# Nanobody replacements at the surface of a STAS domain

The target was a STAS domain-containing protein from an unclassified Candidatus Tectomicrobia bacterium, and the binder was a 124-residue nanobody.

Target sequence: MTCRWPEAGVTAPQPETLVEEAAFSLLREGTRFTLSGDVDAGAAARVLQALEEKAGGGEAAELLLDEAEIIGGPAAARMVDAVRLLLDRFARLRLVRAPQALAHTLYRVGMLQPGSRLELIAPREEEGRAS

Starting nanobody: QVQLQESGGGLVQAGESLRLSCAASGGTSSIYIMGWFRQAPGKEREFVASIMWSDGATYAMDFVKGRFTISRDNSKNTLYLQMNSLKPEDTAVYYCAALPFETVRFYRDSFGYWGQGTQVTVSS

This is the structural model for those sequences.
Amino acid sequence: MTCRWPEAGVTAPQPETLVEEAAFSLLREGTRFTLSGDVDAGAAARVLQALEEKAGGGEAAELLLDEAEIIGGPAAARMVDAVRLLLDRFARLRLVRAPQALAHTLYRVGMLQPGSRLELIAPREEEGRAS
Amino acid sequence: QVQLQESGGGLVQAGESLRLSCAASGGTSSIYIMGWFRQAPGKEREFVASIMWSDGATYAMDFVKGRFTISRDNSKNTLYLQMNSLKPEDTAVYYCAALPFETVRFYRDSFGYWGQGTQVTVSS
Repeated sequence: MTCRWPEAGVTAPQPETLVEEAAFSLLREGTRFTLSGDVDAGAAARVLQALEEKAGGGEAAELLLDEAEIIGGPAAARMVDAVRLLLDRFARLRLVRAPQALAHTLYRVGMLQPGSRLELIAPREEEGRAS
Repeated sequence: QVQLQESGGGLVQAGESLRLSCAASGGTSSIYIMGWFRQAPGKEREFVASIMWSDGATYAMDFVKGRFTISRDNSKNTLYLQMNSLKPEDTAVYYCAALPFETVRFYRDSFGYWGQGTQVTVSS
């Protein structure tokens, strides 16, 4: 994983930590949210709570999921609630590299159809289910 | 890349049924979602129904629920739209569309591959 560092002597805005735990973290940089780590149902509930308290609102938001693993159906369902909350706060929402479990759940509940304010950018393929 | 060819359109009476088919060929392993759209004269193209290609999960708009059923045949790489209880308001050109894995965007015209369309005309 390539990491980009700020140049020396430049004060870059630091991501705000919304949740930091051993197994997972949620960071915010403006309207970009980054979820990383292993997200079970309890973790997803804490993510939802943090977004409810701190997400703010606006025209557009982005949730980066490349380093997140959604563990189990209850976690995916709770993450759908988090996505729904973000769509209540922001006119548009992009999910970047969403895990298959979350993408599938969003589709089944009707949140992924043409005209939706929700976009999936490069969703991840399900490795364990490929034939 | 992906090539789509619709068939099955025609002229029918209100209350009758029609089944549309869409044969997919080319790089079909890259397809994420396939769907049906329709466009009546003088109106914008509108989404009708879609199916997740990997597992067959479906979604249909409320204006066609209970009347239209989307399905697929894995062995033939073919998408279907079964249209029952047809109404004159269903008169439109019906388009098959495919959305590849590379970028999944759910804008009105964001599907990357489109068929040429098949006309459905429902007379009263």

The site ran from a target helix bearing His104, Tyr107 and Arg108, through a loop around Gln113 and Pro114, to a strand bearing Glu119 and Leu120 and a loop beyond it. CDR2 lay against the helix, and CDR3 followed the loops and strand. All structures and outcomes were computed, and none was confirmed by experiment.

Numbering is sequential along each chain. Each mutant was built on the working design, the best so far, and compared with it.

## 1. Y32D, T58S and F106V

The binder's Tyr32 (CDR1) rested on target Pro123, Thr58 (CDR2) grazed target Tyr107, and Phe106 (CDR3) covered target Leu112, Gln113 and Pro114. The mutant's predicted affinity trailed that of the working design. No reliable pose emerged, perhaps because two aromatic contacts were removed at once.

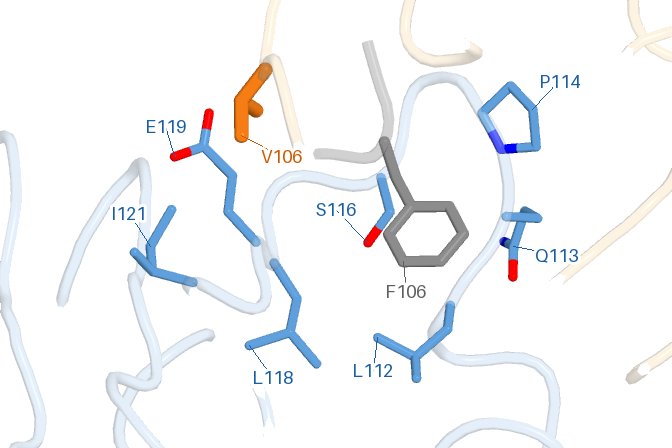
F106V overlaid on the earlier pose near target Leu112, Gln113 and Pro114, with the old side chain gray, the new one orange and target residues blue. Dashes in these pictures mark polar contacts in a single prediction; the text counts only contacts that most of the models share.

## 2. D55Y and F101V

Binder Asp55 (CDR2) hydrogen-bonded to target His104, while Phe101 (CDR3) lay against target Glu125. Modelling placed the mutant below the working design. Its placement was uncertain; tyrosine may have fitted poorly where a small carboxylate had met the histidine.

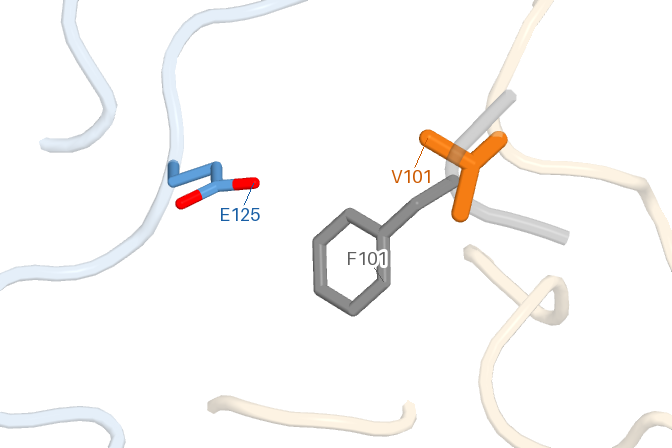
F101V beside target Glu125.

## 3. M52I, S54R and T58L

In CDR2, Met52 sat against target His104 and Tyr107, Ser54 had no consistent partner, and Thr58 brushed target Tyr107. The binder bearing these replacements underperformed the working design in prediction. It found no dependable pose, possibly because branched isoleucine could not follow methionine's path along the helix.

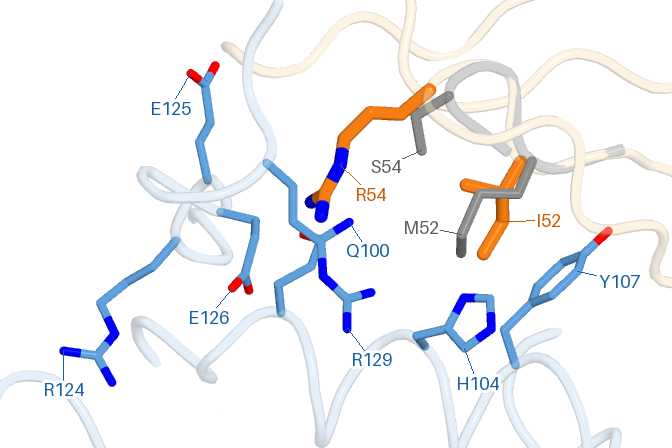
M52I and S54R overlaid on the earlier pose near target Gln100, His104 and Tyr107.

## 4. Y32I and D55S

These replacements removed the binder ring on target Pro123 and the carboxylate bonded to target His104. Recognition of the target was predicted to deteriorate. The pose was unresolved, but the result suggested that a merely hydrophobic residue at 32, a merely polar one at 55, or both, fell short.

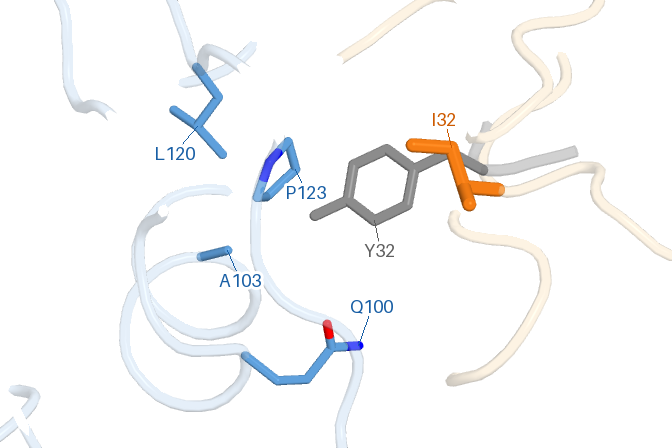
Y32I overlaid on the earlier pose near target Leu120 and Pro123.

## 5. T58Y and V104L

Binder Thr58 lay at the margin of target Tyr107. Val104 (CDR3) paired backbone to backbone with target Leu120 and touched both it and Pro123. The modelled complex appeared less stable than the working design's. No trustworthy pose remained. Leucine can make the same backbone bond, but its longer side chain may have disturbed the pairing.

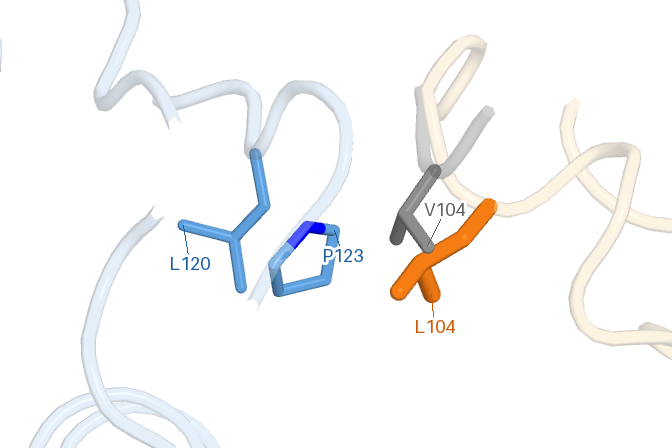
V104L beside target Leu120 and Pro123.

## 6. Y59T and F106N

Binder Tyr59 (CDR2) made a backbone hydrogen bond with target Tyr107 and lay across Tyr107, Gly110 and Gln113, while Phe106 covered the adjoining target loop. The mutant was predicted to lose affinity. It could not be placed reliably, and two small polar residues probably covered this surface less well than two rings.

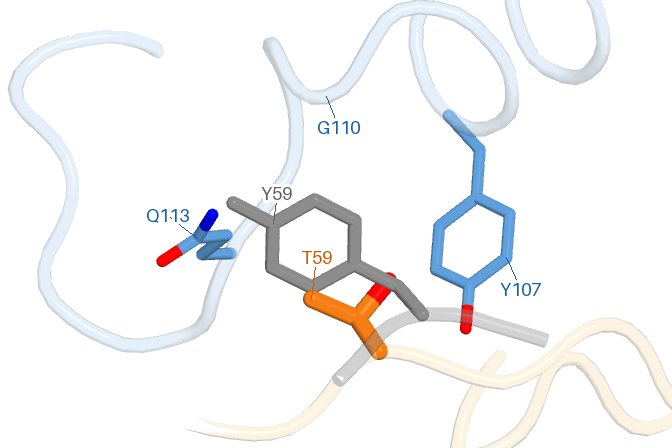
Y59T near target Tyr107, Gly110 and Gln113.

## 7. I51T, Y59E and Y107E

Binder Ile51 and Tyr59 both formed backbone hydrogen bonds with target Tyr107, and the binder's own Tyr107 (CDR3) leaned on target Glu119. Computed affinity fell short of the working design's. There was no settled pose, though repulsion between the new Glu107 and target Glu119 was one plausible cause.

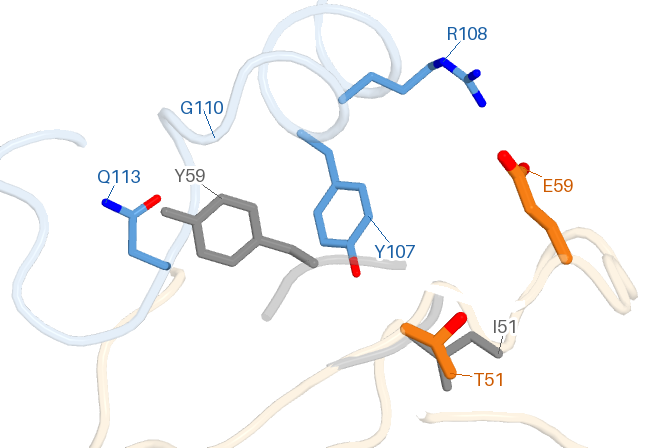
Y59E and I51T overlaid on the earlier pose near target Tyr107, Arg108 and Gln113.

## 8. I33V, T58I and Y59S

Binder Ile33 (CDR1) and Tyr59 pressed on target Tyr107, which Thr58 only skimmed. The prediction put this mutant below the working design. Its pose was again uncertain, and shrinking two neighbours of the target tyrosine may have left that ring poorly enclosed.

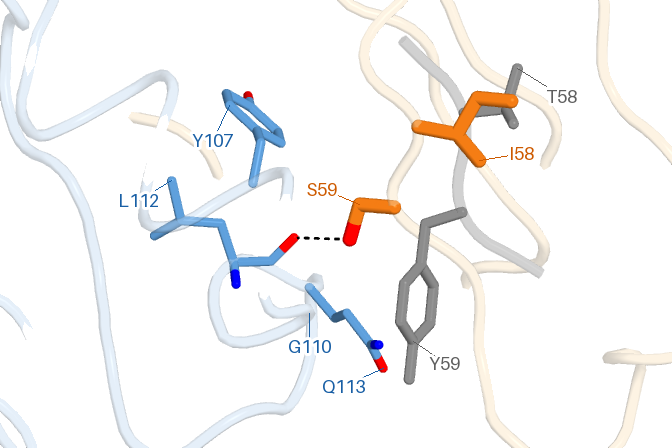
Y59S and T58I near target Tyr107, Gly110 and Gln113.

## 9. F101K and R105T

Binder Phe101 touched target Glu125, and Arg105 (CDR3) lay on target Ile121, close to the like-charged Arg94. The mutant outperformed the working design by a wide predicted margin and took its place.

Lys101 stayed against Glu125, while binder Thr105 and Thr103 now met target Glu119. Binder Glu102 gained a backbone-to-backbone hydrogen bond with target Ala122. Removing the repulsion with Arg94 and bringing a positive charge toward Glu125 could each have helped, but their shares were not separable.

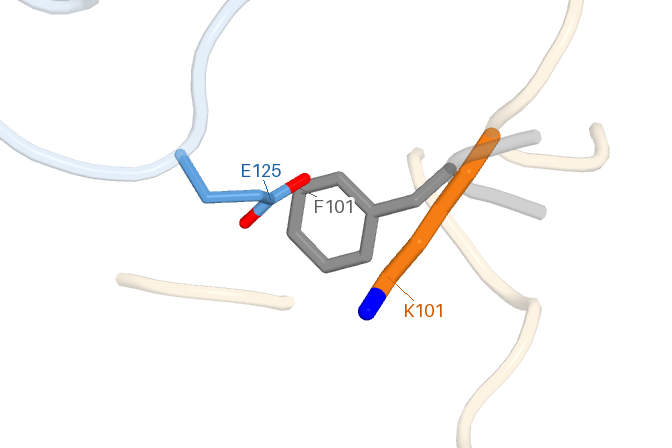
F101K beside target Glu125.

## 10. S54D, A57F and K101W

Binder Ser54 lightly touched target Gln100 and His104. Ala57 (CDR2) made a backbone hydrogen bond with target Tyr107 and nestled against it and Arg108, while Lys101 met target Glu125. Recognition was predicted to deteriorate sharply. No reliable pose was found; phenylalanine may have crowded the helix, and tryptophan gave up the charge complementing Glu125.

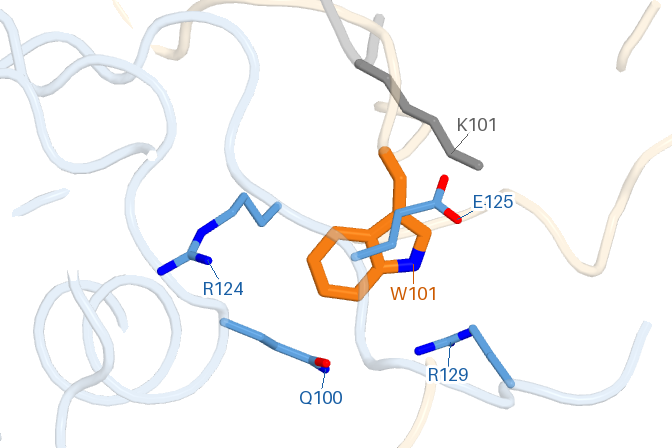
K101W near target Gln100, Arg124 and Glu125.

## 11. S50N and T103I

Binder Ser50 (CDR2) hydrogen-bonded to target Tyr107, and Thr103 (CDR3) rested on target Glu119. The modelled complex appeared far more stable, and this mutant became the working design.

Asn50 kept the bonds to Tyr107 and added one to target Gln113, while Ile103 lay on target Ile121. Binder Thr105 gained a hydrogen bond to Glu119, although Ile51 lost its backbone bond to target Tyr107. The amide's longer reach and the new hydrophobic contact were both plausible contributors.

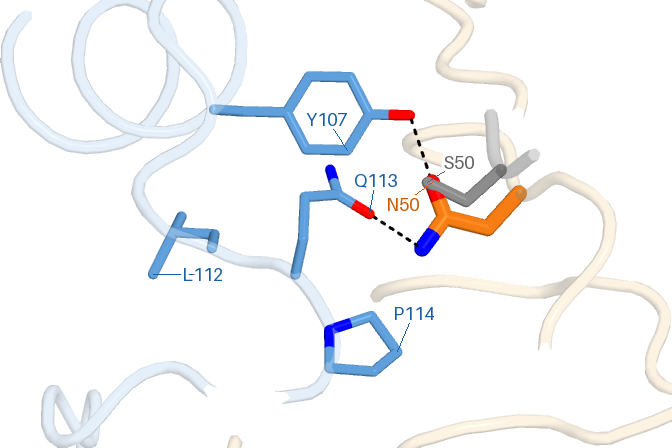
S50N among target Tyr107, Leu112, Gln113 and Pro114.

## 12. Y32V and S54I

Binder Tyr32 still rested on target Pro123, and Ser54 just reached target Gln100. The mutant was predicted to lose much affinity. It had no dependable pose, like both earlier mutants lacking Tyr32, which suggested that a flat ring suited the proline.

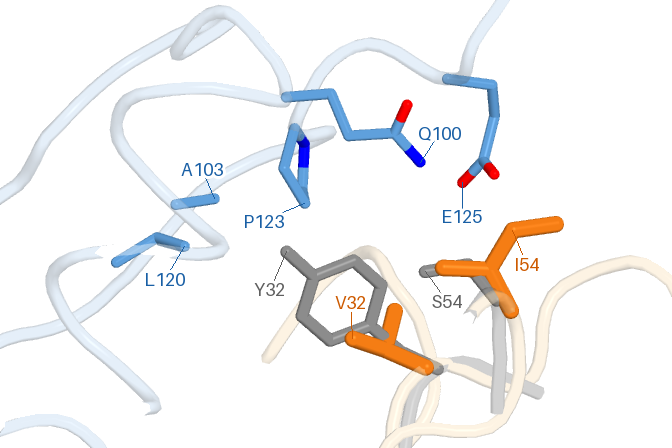
Y32V and S54I overlaid on the earlier pose near target Gln100, Leu120 and Pro123.

## 13. V104M and F106V

Binder Val104 paired with the backbone of target Leu120, and Phe106 spanned target Leu112 to Pro114. Predicted affinity trailed far behind the working design's. The pose was unresolved. As in earlier mutants, a longer residue at 104 or a smaller one at 106 may have unseated CDR3.

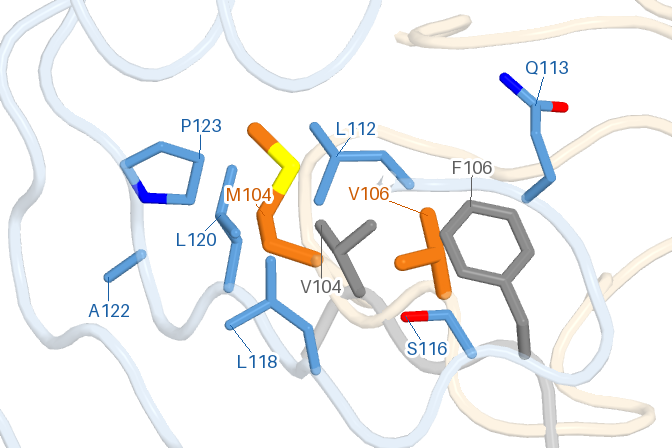
F106V and V104M near target Leu112, Gln113, Leu120 and Pro123.

## 14. I33L and T105D

Binder Ile33 touched target Tyr107, and Thr105 hydrogen-bonded to target Glu119. Modelling placed the mutant far below the working design. Leu33 kept the tyrosine contact, but Asp105 lost the hydrogen bond and set a negative charge against Glu119, making it the likelier cause.

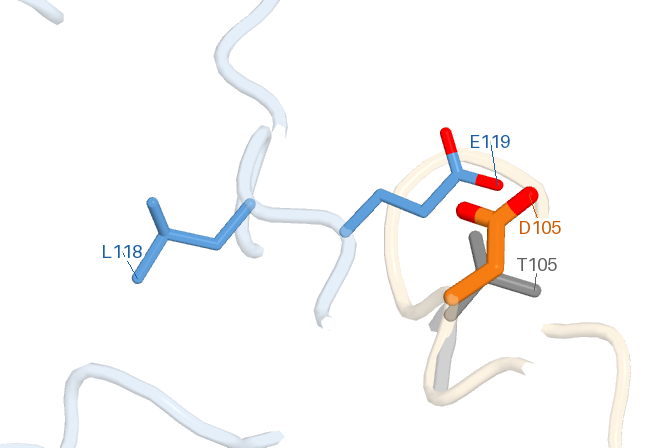
T105D beside target Leu118 and Glu119.

## 15. Y59H, I103L and Y107R

Binder Tyr59 made a backbone bond with target Tyr107 and lay on Gly110 and Gln113. Ile103 touched target Ile121, and binder Tyr107 grazed target Ser116. The mutant outperformed the working design in prediction and succeeded it.

His59 kept the backbone bond and the Gln113 contact, and Leu103 shifted to target Glu119. However, binder Arg107 sat near the like-charged target Arg92, and binder Glu102 lost its bond to Ala122. These contacts did not explain the gain.

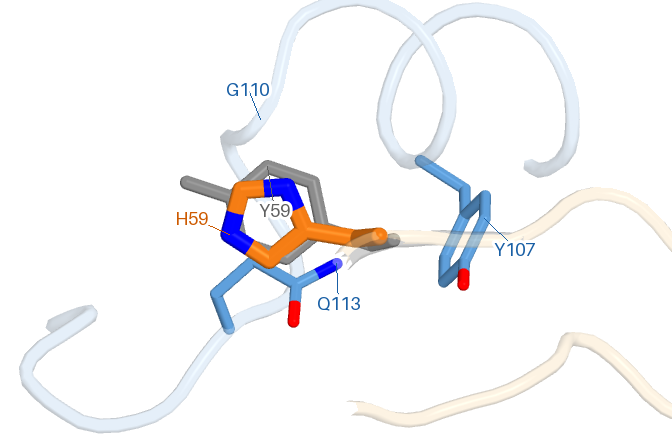
Y59H near target Tyr107, Gly110 and Gln113.

## 16. M52E and T105K

Binder Met52 lay against target His104 and Tyr107, and Thr105 bonded to target Glu119. Recognition was predicted to deteriorate greatly. No reliable pose emerged. Glutamate may have been too polar for methionine's place, and lysine, although complementary to Glu119, may have revived the repulsion with target Arg94.

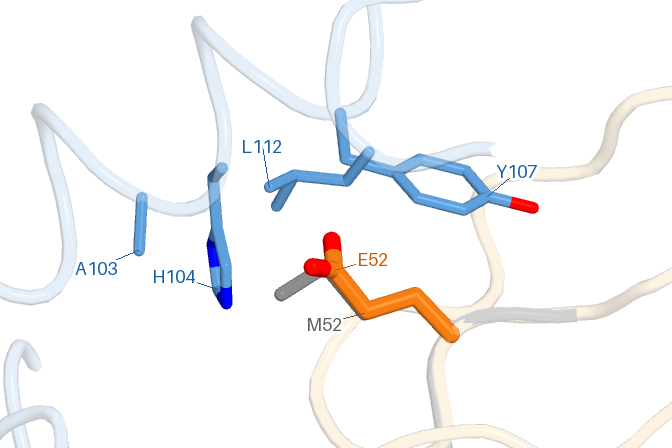
M52E overlaid on the earlier pose near target Ala103, His104 and Tyr107.

## The final design

The best design was mutant 15, carrying S50N, Y59H, F101K, T103L, R105T and Y107R relative to the start. Its predicted binding was far better than the starting nanobody's, and its interface was modelled with confidence.

Final sequence: QVQLQESGGGLVQAGESLRLSCAASGGTSSIYIMGWFRQAPGKEREFVANIMWSDGATHAMDFVKGRFTISRDNSKNTLYLQMNSLKPEDTAVYYCAALPKELVTFRRDSFGYWGQGTQVTVSS

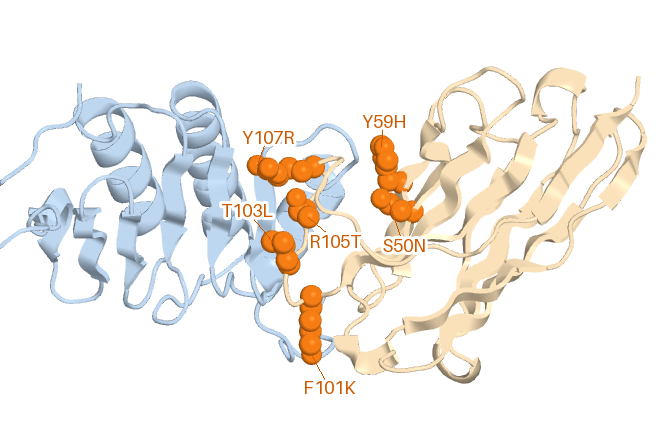
The final complex, with the target pale blue, the binder pale orange and side chains that differ from the start as orange spheres.

## What the predictions favored

No replacement was tested alone, so these preferences remained inferences.

Around target Tyr107, the predictions favored hydrogen bonds from binder Asn50, Ala57 and His59, with Ile33 and Met52 enclosing the ring. Position 59 appeared to need a ring of its own, since threonine, glutamate and serine all accompanied losses. In the final model, binder Ser54 and Asp55 bonded to target His104, and Asp55 formed a salt bridge with Arg108.

The target's prolines favored aromatic partners: binder Tyr32 on Pro123, and Phe106 with framework Phe37 and Phe47 on Pro114. Along the strand, the preference was for compact Val104 against target Leu120, leucine or isoleucine at binder position 103, and neutral Thr105 bonded to target Glu119. Binder Lys101 ended with a salt bridge to target Glu125 and a backbone bond to Ala122.

The predictions argued against charge at binder position 105, longer side chains at 104, bulk at 57, and removing the rings at 32, 59 or 106. They gave no support for changing Met52, Ser54, Asp55 or Thr58. Binder Arg107 was tolerated near target Arg92, but was never shown to help.